Q: What chemical problem does this site pose?

A: The target, an ArsR family transcriptional regulator, presents oily helix side chains beside lysines, histidines and a polar loop. A nanobody has to cover the former without leaving the latter buried and unpaired. Every structure and binding effect here is computed, a judgement of a modelled interface rather than a measurement.

Q: The target sequence is: MNKEDVSGLAGLFSGSIAKILDFLLIHKGFDYSKTEIAENSGVGYKTLFDNWDKLKRYGLVKETRTIGRATLYTINQNSPIVKALKKSQHEIMFYDAEIVAQEQVEKGIVLEIKREEVQV

The starting nanobody is: EVQLLESGGGLVQPGGSLRLSCAASGRISDLSILAWFRQAPGKERELVSEIYRNGITDYADSVKGRFTISRDNSKNTLYLQMNSLKPEDTAVYYCNALLWEGGKNSSYWGQGTLVTVSS

Folding the sequences together gives this model.
Amino acid sequence: MNKEDVSGLAGLFSGSIAKILDFLLIHKGFDYSKTEIAENSGVGYKTLFDNWDKLKRYGLVKETRTIGRATLYTINQNSPIVKALKKSQHEIMFYDAEIVAQEQVEKGIVLEIKREEVQV
Amino acid sequence: EVQLLESGGGLVQPGGSLRLSCAASGRISDLSILAWFRQAPGKERELVSEIYRNGITDYADSVKGRFTISRDNSKNTLYLQMNSLKPEDTAVYYCNALLWEGGKNSSYWGQGTLVTVSS
């Protein structure tokens, strides 16, 4: 898996919900405003707003606290749906990494020997 | 690109201990999640433990209370302390790093280190 390719849920699904979930799953234990979630997920705020009711309906996010006028949210770690999504995210990332490794083997044995001899 | 190199695997008797290390080529404090996976013969690769940038840890049920994940940012190294080892812990253990950049994530893997738990 390399830097230009999207992996995780967003690697399999092309929708904004996958991007939002990837961000929240990766940053488990932090809470964010909706604006921050949109910015860090790489979606527009309107897109986040349009999808927020679905995230709430399935219990994927939970409110943690309010700071000033901003309500903060985090991934709902106790949700069985969230646990399944996390496992799927990891499996997709692993699968994508295996594809990259196989392509490197097919390109040449010399690259494999150098990696074994000079690994940091 | 982040390069990862595992070490510390070997042969150990049941009930024994090992500590795995994973040296990183980049600053591990910049990585979003660091993790250990394992793959036993004939089985799928599974998550063993992970540590988030904020220090939160998580463990597979099968290793809770026996394994401890930790990191040392000054040495740029991730660790897995494995105590009370069982034959079912026999596997190749892989280091994994996740980097979140600009709304995207990238995953990097080490080549693995073999742990054998056997009499």
């Amino acid at each position: 898996m390399n830097k230009e390719d999207v992996s995780g849920l967003a690697g399999l699904f092309s929708g904004s919900i996958a991007k939002i979930l990837d961000f929240l799953l990766i940053h488990k234990g932090f809470d964010y405003s909706k604006t921050e979630i949109a910015e860090n997920s790489g979606v527009g705020y309107k897109t986040l707003f349009d999808n927020w009711d679905k995230l709430k309906r399935y219990g994927l996010v939970k409110e943690t606290r309010t700071i000033g006028r901003a309500t903060l949210y985090t991934i709902n770690q106790n949700s069985p749906i969230v646990k399944a999504l996390k496992k799927s995210q990891h499996e997709i990332m692993f699968y994508d990494a295996e594809i990259v490794a196989q392509e490197q083997v097919e390109k040449g044995i010399v690259l494999e020997i150098k990696r074994e001899e000079v690994q940091v | 690109e982040v390069q990862l190199l595992e070490s510390g695997g070997g042969l150990v008797q049941p009930g024994g201990s090992l500590r795995l290390s994973c040296a990183a080529s980049g600053r591990i404090s910049d990585l979003s999640i660091l993790a250990w996976f394992r793959q036993a013969p004939g089985k799928e690769r599974e998550l063993v433990s992970e540590i988030y940038r904020n220090g939160i840890t998580d463990y597979a049920d099968s290793v809770k209370g026996r394994f401890t994940i930790s990191r040392d940012n000054s040495k740029n190294t991730l660790y897995l302390q494995m105590n009370s080892l069982k034959p079912e812990d026999t596997a190749v253990y892989y280091c994994n790093a996740l980097l979140w950049e600009g709304g995207k994530n990238s995953s990097y893997w080490g080549q693995g280190t073999l742990v054998t738990v056997s009499s």

How are variants compared?

A: Each is built on and judged against the reference, the best design so far. Edited residues are the binder's, and their partners are the target's. Numbering is sequential, with no antibody scheme.

Q: E50 in CDR2 hydrogen-bonds to target H90, and S106 in CDR3 grazes K3. Is the binder predicted to bind better with E50P+S106R?

A: No, the prediction is worse, and no reliable pose emerges. Proline cannot make that hydrogen bond, and arginine may be repelled by K3.

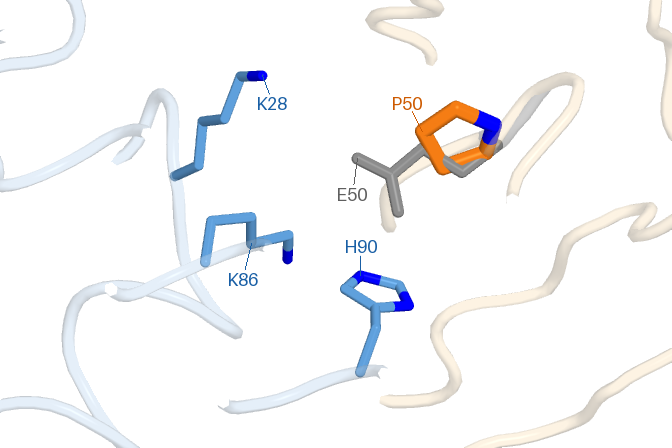
E50P overlaid on the reference pose near target K28, K86 and H90, with the old side chain gray, the new orange and target residues blue. These views use one predicted model apiece and draw its polar contacts as dashes; the description keeps to bonds found in a majority of the models.

Q: I33 in CDR1 and N105 in CDR3 rest against target I26, while G103 brushes N40, S41 and G42. Suppose I33F+G103S+N105D were present. Would the prediction be for a poorer binder?

A: Yes, a poorer one is predicted, with its placement uncertain. A bulky ring or a new charge could disturb the packing around I26.

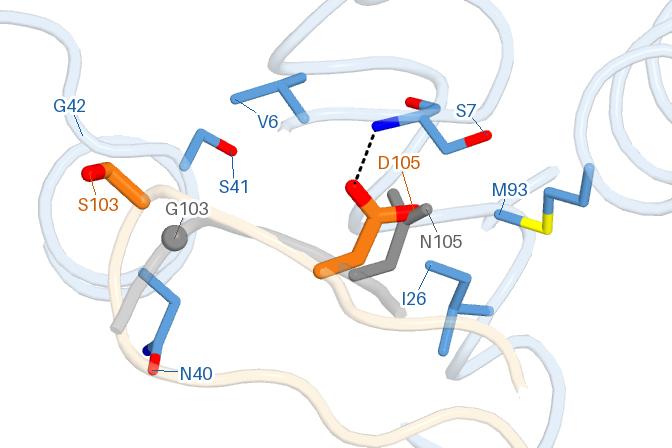
N105D and G103S with target I26, N40, S41 and G42.

Q: D58 in CDR2 forms a salt bridge with target K28, N105 contacts I26, and S107 in CDR3 skims M1. Can I order D58V+N105D+S107G without worrying about losing predicted binding?

A: No, predicted binding drops sharply, and no dependable pose remains. Valine cannot balance the charge of K28, and glycine may loosen CDR3.

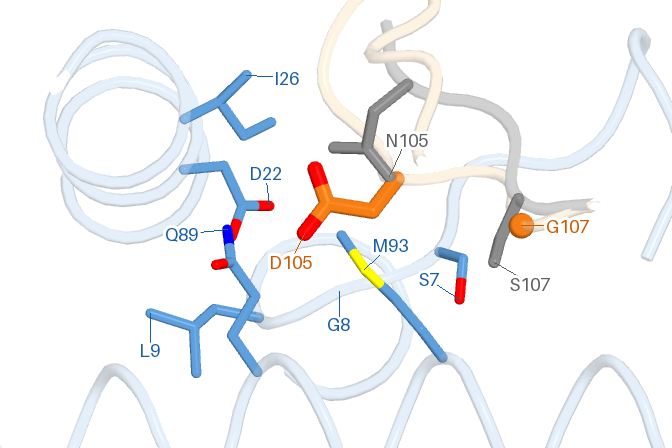
N105D and S107G overlaid on the reference pose near target S7, I26 and M93.

Q: D58G+G103N+S106T replaces the partner of target K28 and two residues that only graze the target, near G42 and K3. Is weaker binding predicted than for the reference?

A: Yes, much weaker binding is predicted, with no trustworthy pose. Losing the salt bridge is a plausible cause, though the CDR3 edits could contribute.

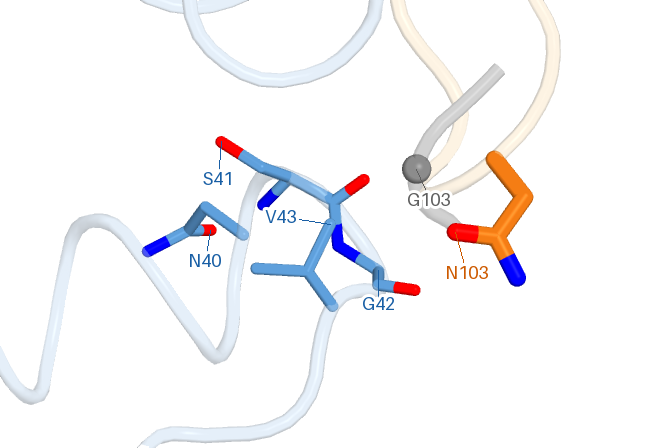
G103N overlaid on the reference pose near target N40, S41 and G42.

Q: Y52 in CDR2 lies against target I26 and K28 and hydrogen-bonds to K86. E50 bonds to H90, and N105 meets I26. How does E50W+Y52Q+N105Y alter recognition?

A: Predicted recognition worsens greatly, leaving the binding mode unclear. Glutamine lacks tyrosine's flat packing surface, and the new rings elsewhere may not fit.

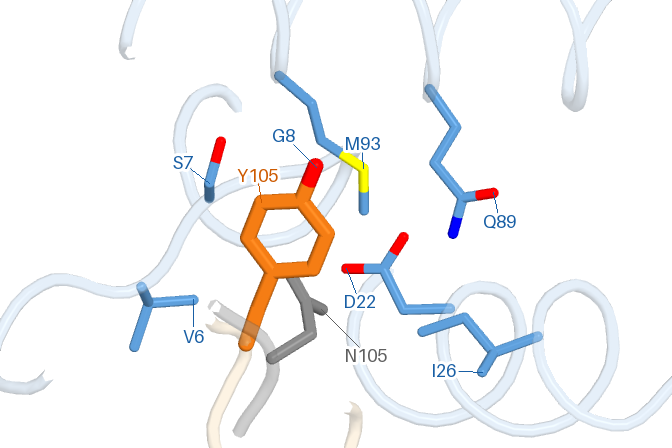
N105Y overlaid on the reference pose near target V6, I26 and M93.

Q: W100 in CDR3 nestles among target D22, F23, I26, H27 and N40, hydrogen-bonding to the N40 backbone. N54 in CDR2 touches F30, and N105 touches I26. What is the net effect of N54Y+W100Y+N105K?

A: A large predicted loss, without a credible pose. Tyrosine probably covers less of this broad patch than tryptophan, although the other edits may share the blame.

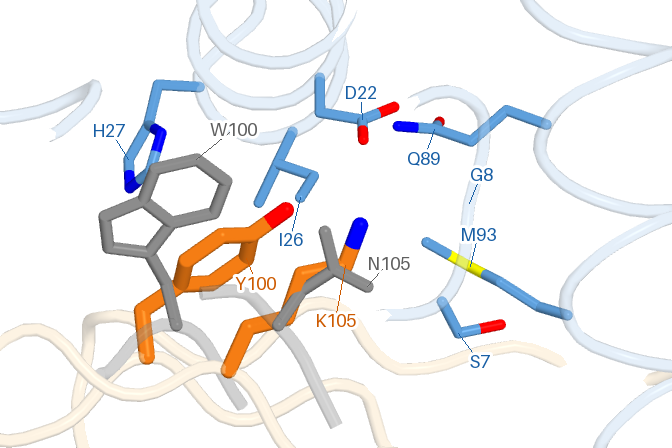
W100Y and N105K overlaid on the reference pose near target D22, I26 and H27.

Q: D58Y+W100L changes both the partner of target K28 and the ring beside F23 and I26. Is binding predicted to be better?

A: No, it is predicted to be far worse, and the binder cannot be placed with confidence. Tyrosine gives up the charge pairing, while leucine is oily but smaller than tryptophan. Either could explain it.

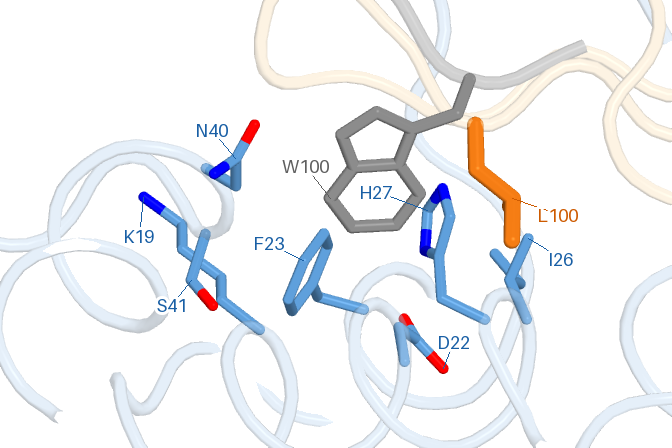
W100L overlaid on the reference pose near target D22, F23, I26 and H27.

Q: Y52 contacts target I26, K28 and K86, whereas G103 and S107 sit lightly by G42 and M1. Suppose Y52Q+G103R+S107T were present. Would the modelled binder be poorer?

A: Yes, far poorer in the prediction, with no settled pose. Y52Q recurs with different companions, which suggests that the ring matters without proving it.

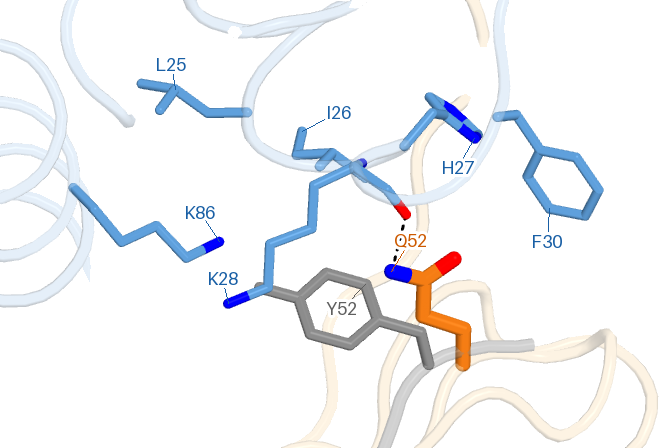
Y52Q with target I26, K28 and K86.

Q: E50 reaches target H90, and I56 in CDR2 leans on G29. Can I order E50D+I56T without risking predicted binding?

A: No, binding is expected to drop, and the pose is uncertain. Both edits look conservative, but aspartate has less reach and threonine offers less nonpolar surface, which may matter here.

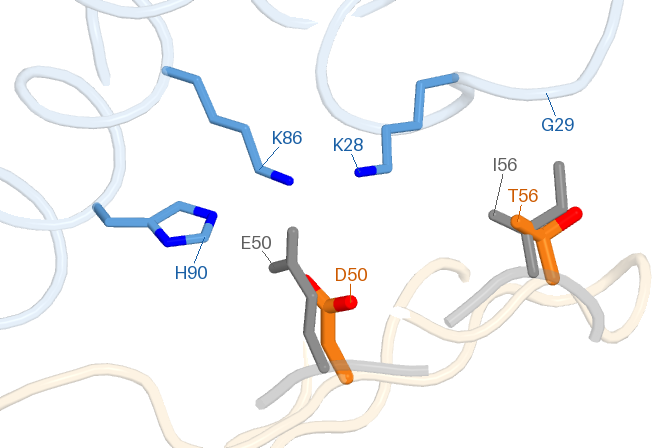
E50D and I56T with target K28, G29, K86 and H90.

Q: S32 in CDR1 just reaches target I26 and H27, and N54 sits against F30. Is the S32I+N54I variant predicted to bind less well?

A: Yes, far weaker binding is predicted, with no convincing pose. Branched, oily side chains may crowd this loop and cannot hydrogen-bond to it.

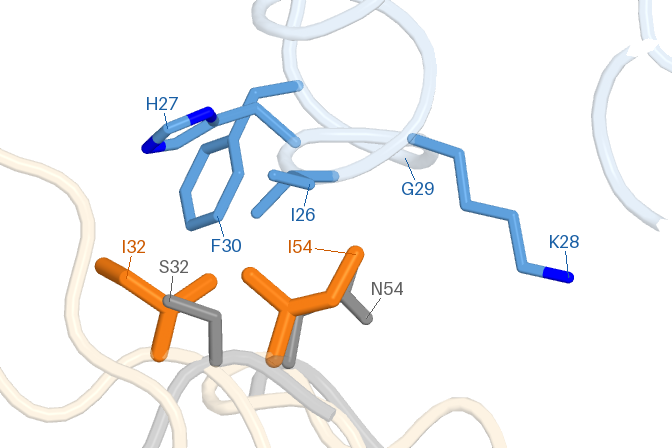
N54I and S32I with target I26, H27, K28 and F30.

Q: I33 touches target I26, L98 in CDR3 touches I26 and M93, and S107 grazes M1. How does I33K+L98R+S107R alter recognition?

A: Modelled recognition worsens severely, and no reliable arrangement appears. The likely cost is burying positive charges against a hydrophobic surface.

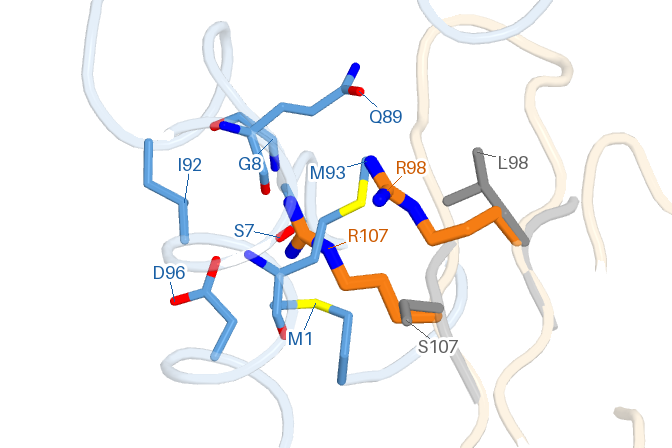
S107R and L98R overlaid on the reference pose near target M1, I92 and M93.

Q: Y52, N54 and I56 line the target loop, at K28, F30 and G29 respectively. What is the net effect of Y52W+N54P+I56V?

A: A predicted net loss, with the pose in doubt. Proline could reshape the CDR2 turn, and tryptophan may be too large for tyrosine's place.

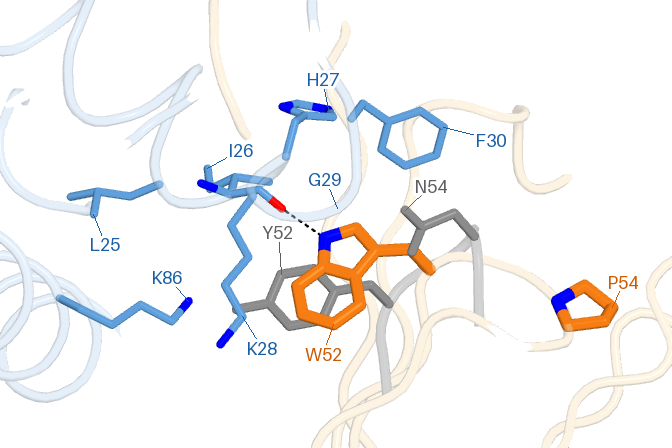
Y52W and N54P with target I26, K28, G29 and F30.

Q: N54 rests on target F30, and S107 hardly reaches M1. Is the binder predicted to bind better with N54G+S107E?

A: No, predicted binding is about the same, although the pose shifts. G54 only skims target K28, G29 and F30, and E107 skims M93, F94 and A97.

Binder Y52 gains packing against K86, W100 against M93, and K104 against E4. Meanwhile I33 leaves I26, and W100 loses F23 and its bond to N40. These changes seem to cancel, and the starting design remains the reference.

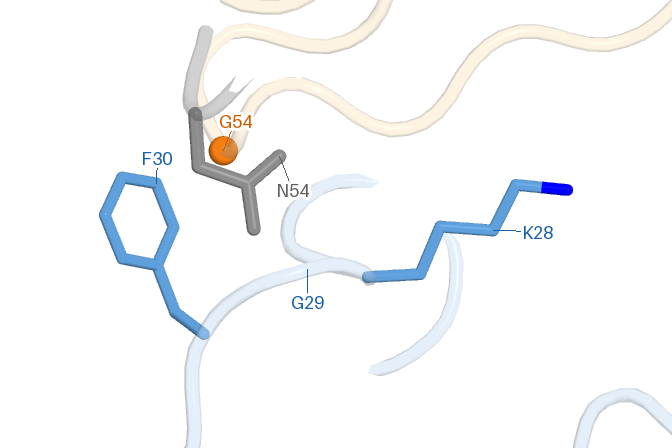
N54G with target K28, G29 and F30.

Q: N54S+G103R+S107V replaces the residue on target F30 and those grazing G42 and M1. Suppose it were present. Would the modelled binder be poorer?

A: No, a far better one is predicted, and it becomes the reference. S54 hydrogen-bonds to the backbone of target K28 and lies against G29 and F30. V107 contacts V6 and bonds backbone to backbone with E4. Binder N105 pairs likewise with V6, and Y108 settles against K3. N105 leaves I26, and W100 loses its bond to N40.

CDR3 thus runs alongside the target's N-terminal strand. Valine favors strand geometry and may encourage this pairing, while serine seems small enough to approach the loop backbone. R103 only brushes G42, but no edit's share is isolated.

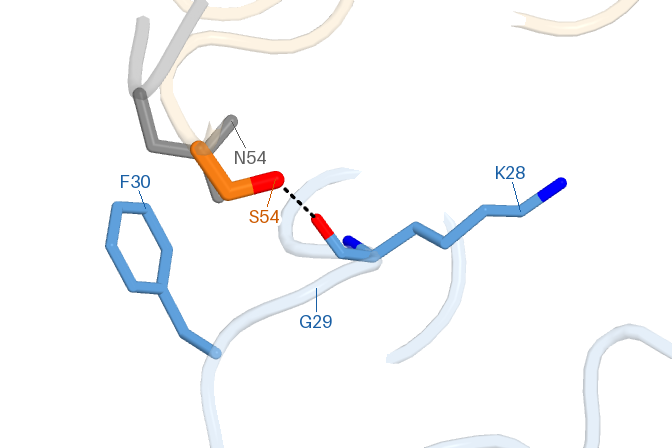
N54S with target K28, G29 and F30.

Q: In this reference, Y52 contacts target I26 and K28, S54 bonds to the K28 backbone and meets G29 and F30, and I56 leans on K28. Can I order Y52Q+S54F+I56Q without losing predicted binding?

A: No, predicted binding falls steeply, with no dependable pose. Phenylalanine removes the hydroxyl and adds bulk, and the glutamines probably weaken the packing around K28.

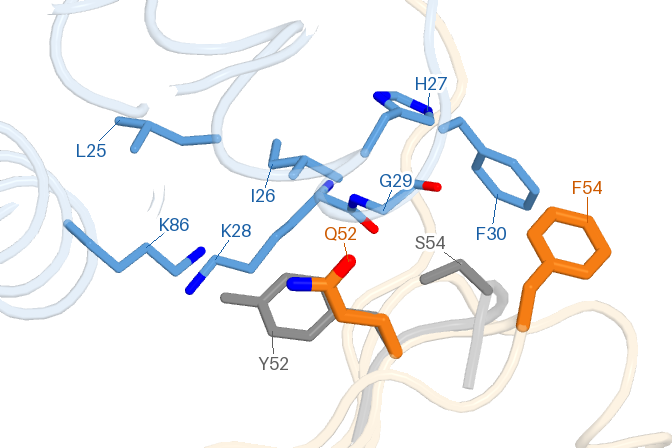
Y52Q and S54F overlaid on the reference pose near target I26, K28 and F30.

Q: S32 grazes target I26, and N105 pairs with V6 through its backbone. Is the S32N+N105S variant predicted to bind less well than the reference?

A: No, better binding is predicted, and both edits carry into the new reference. N32 sits against I26 and hydrogen-bonds to H27, while S105 keeps the backbone bond to V6. Asparagine's longer polar reach may explain the gain, though serine could also help.

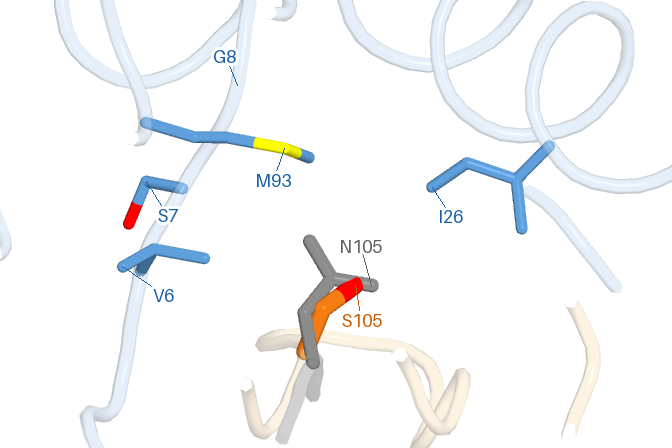
N105S with target V6, S7 and I26.

Q: E50 now only brushes target K86, D58 pairs with K28, and V107 bonds to E4 and contacts V6. How does E50I+D58L+V107T alter recognition?

A: Predicted recognition worsens greatly, and the placement is unreliable. Removing acids near the target's lysines probably hurts, and threonine puts a hydroxyl where valine offered a methyl group.

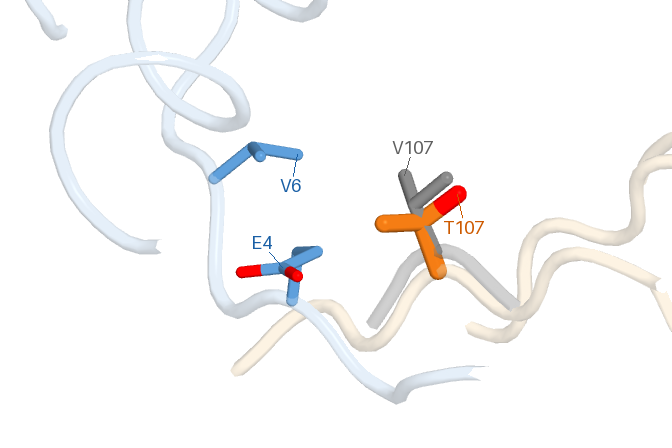
V107T overlaid on the reference pose near target E4 and V6.

Q: Y52 lies on target I26 and K28, S106 on K3, and V107 along E4 and V6. What is the net effect of Y52G+S106D+V107T?

A: A large predicted loss. The pose shifts, and none of the new residues holds a steady contact. Binder S105 and W109 lose their backbone bonds to target V6 and N2, and Y108 leaves K3. E50 gains salt bridges to K28 and K86, which apparently cannot make up for the missing ring and strand pairing.

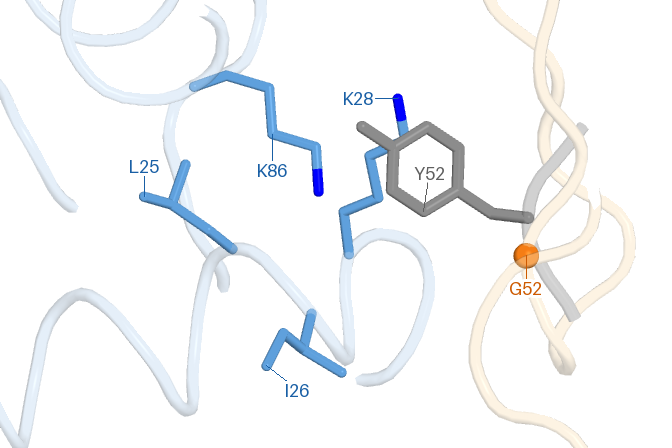
Y52G with target L25, I26, K28 and K86.

Q: Which design comes out best overall?

A: The one carrying S32N+N54S+G103R+N105S+S107V. It is predicted to bind far better than the start, with a confidently modelled interface.

Its sequence is: EVQLLESGGGLVQPGGSLRLSCAASGRISDLNILAWFRQAPGKERELVSEIYRSGITDYADSVKGRFTISRDNSKNTLYLQMNSLKPEDTAVYYCNALLWEGRKSSVYWGQGTLVTVSS

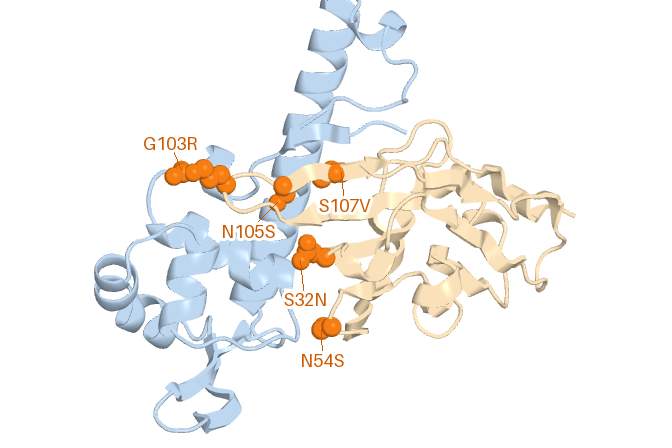
The final complex, with the target pale blue, the binder pale orange and side chains that differ from the start as orange spheres.

Q: What does this target want from a binder?

A: The predictions favor hydrophobic cover for its helices. Binder I33, Y52, L98 and W100 surround target I26, with tryptophan's broad ring also reaching D22, F23 and H27. Framework F37, R45 and W109 cover target F94.

Around the target's H27 to F30 loop, they favor compact polar partners: N32 for H27, S54 for the K28 backbone, and acidic D58 for the K28 charge, with nonpolar I56 alongside. They also favor a CDR3 that pairs with the N-terminal strand through the backbones of S105, V107 and neighboring W109, with valine against target V6.

They argue against charges at binder positions 33 and 98, bulk at 54, shrinking W100, and replacing Y52, D58 or E50. Every variant combines edits, so these preferences for individual positions remain inferences.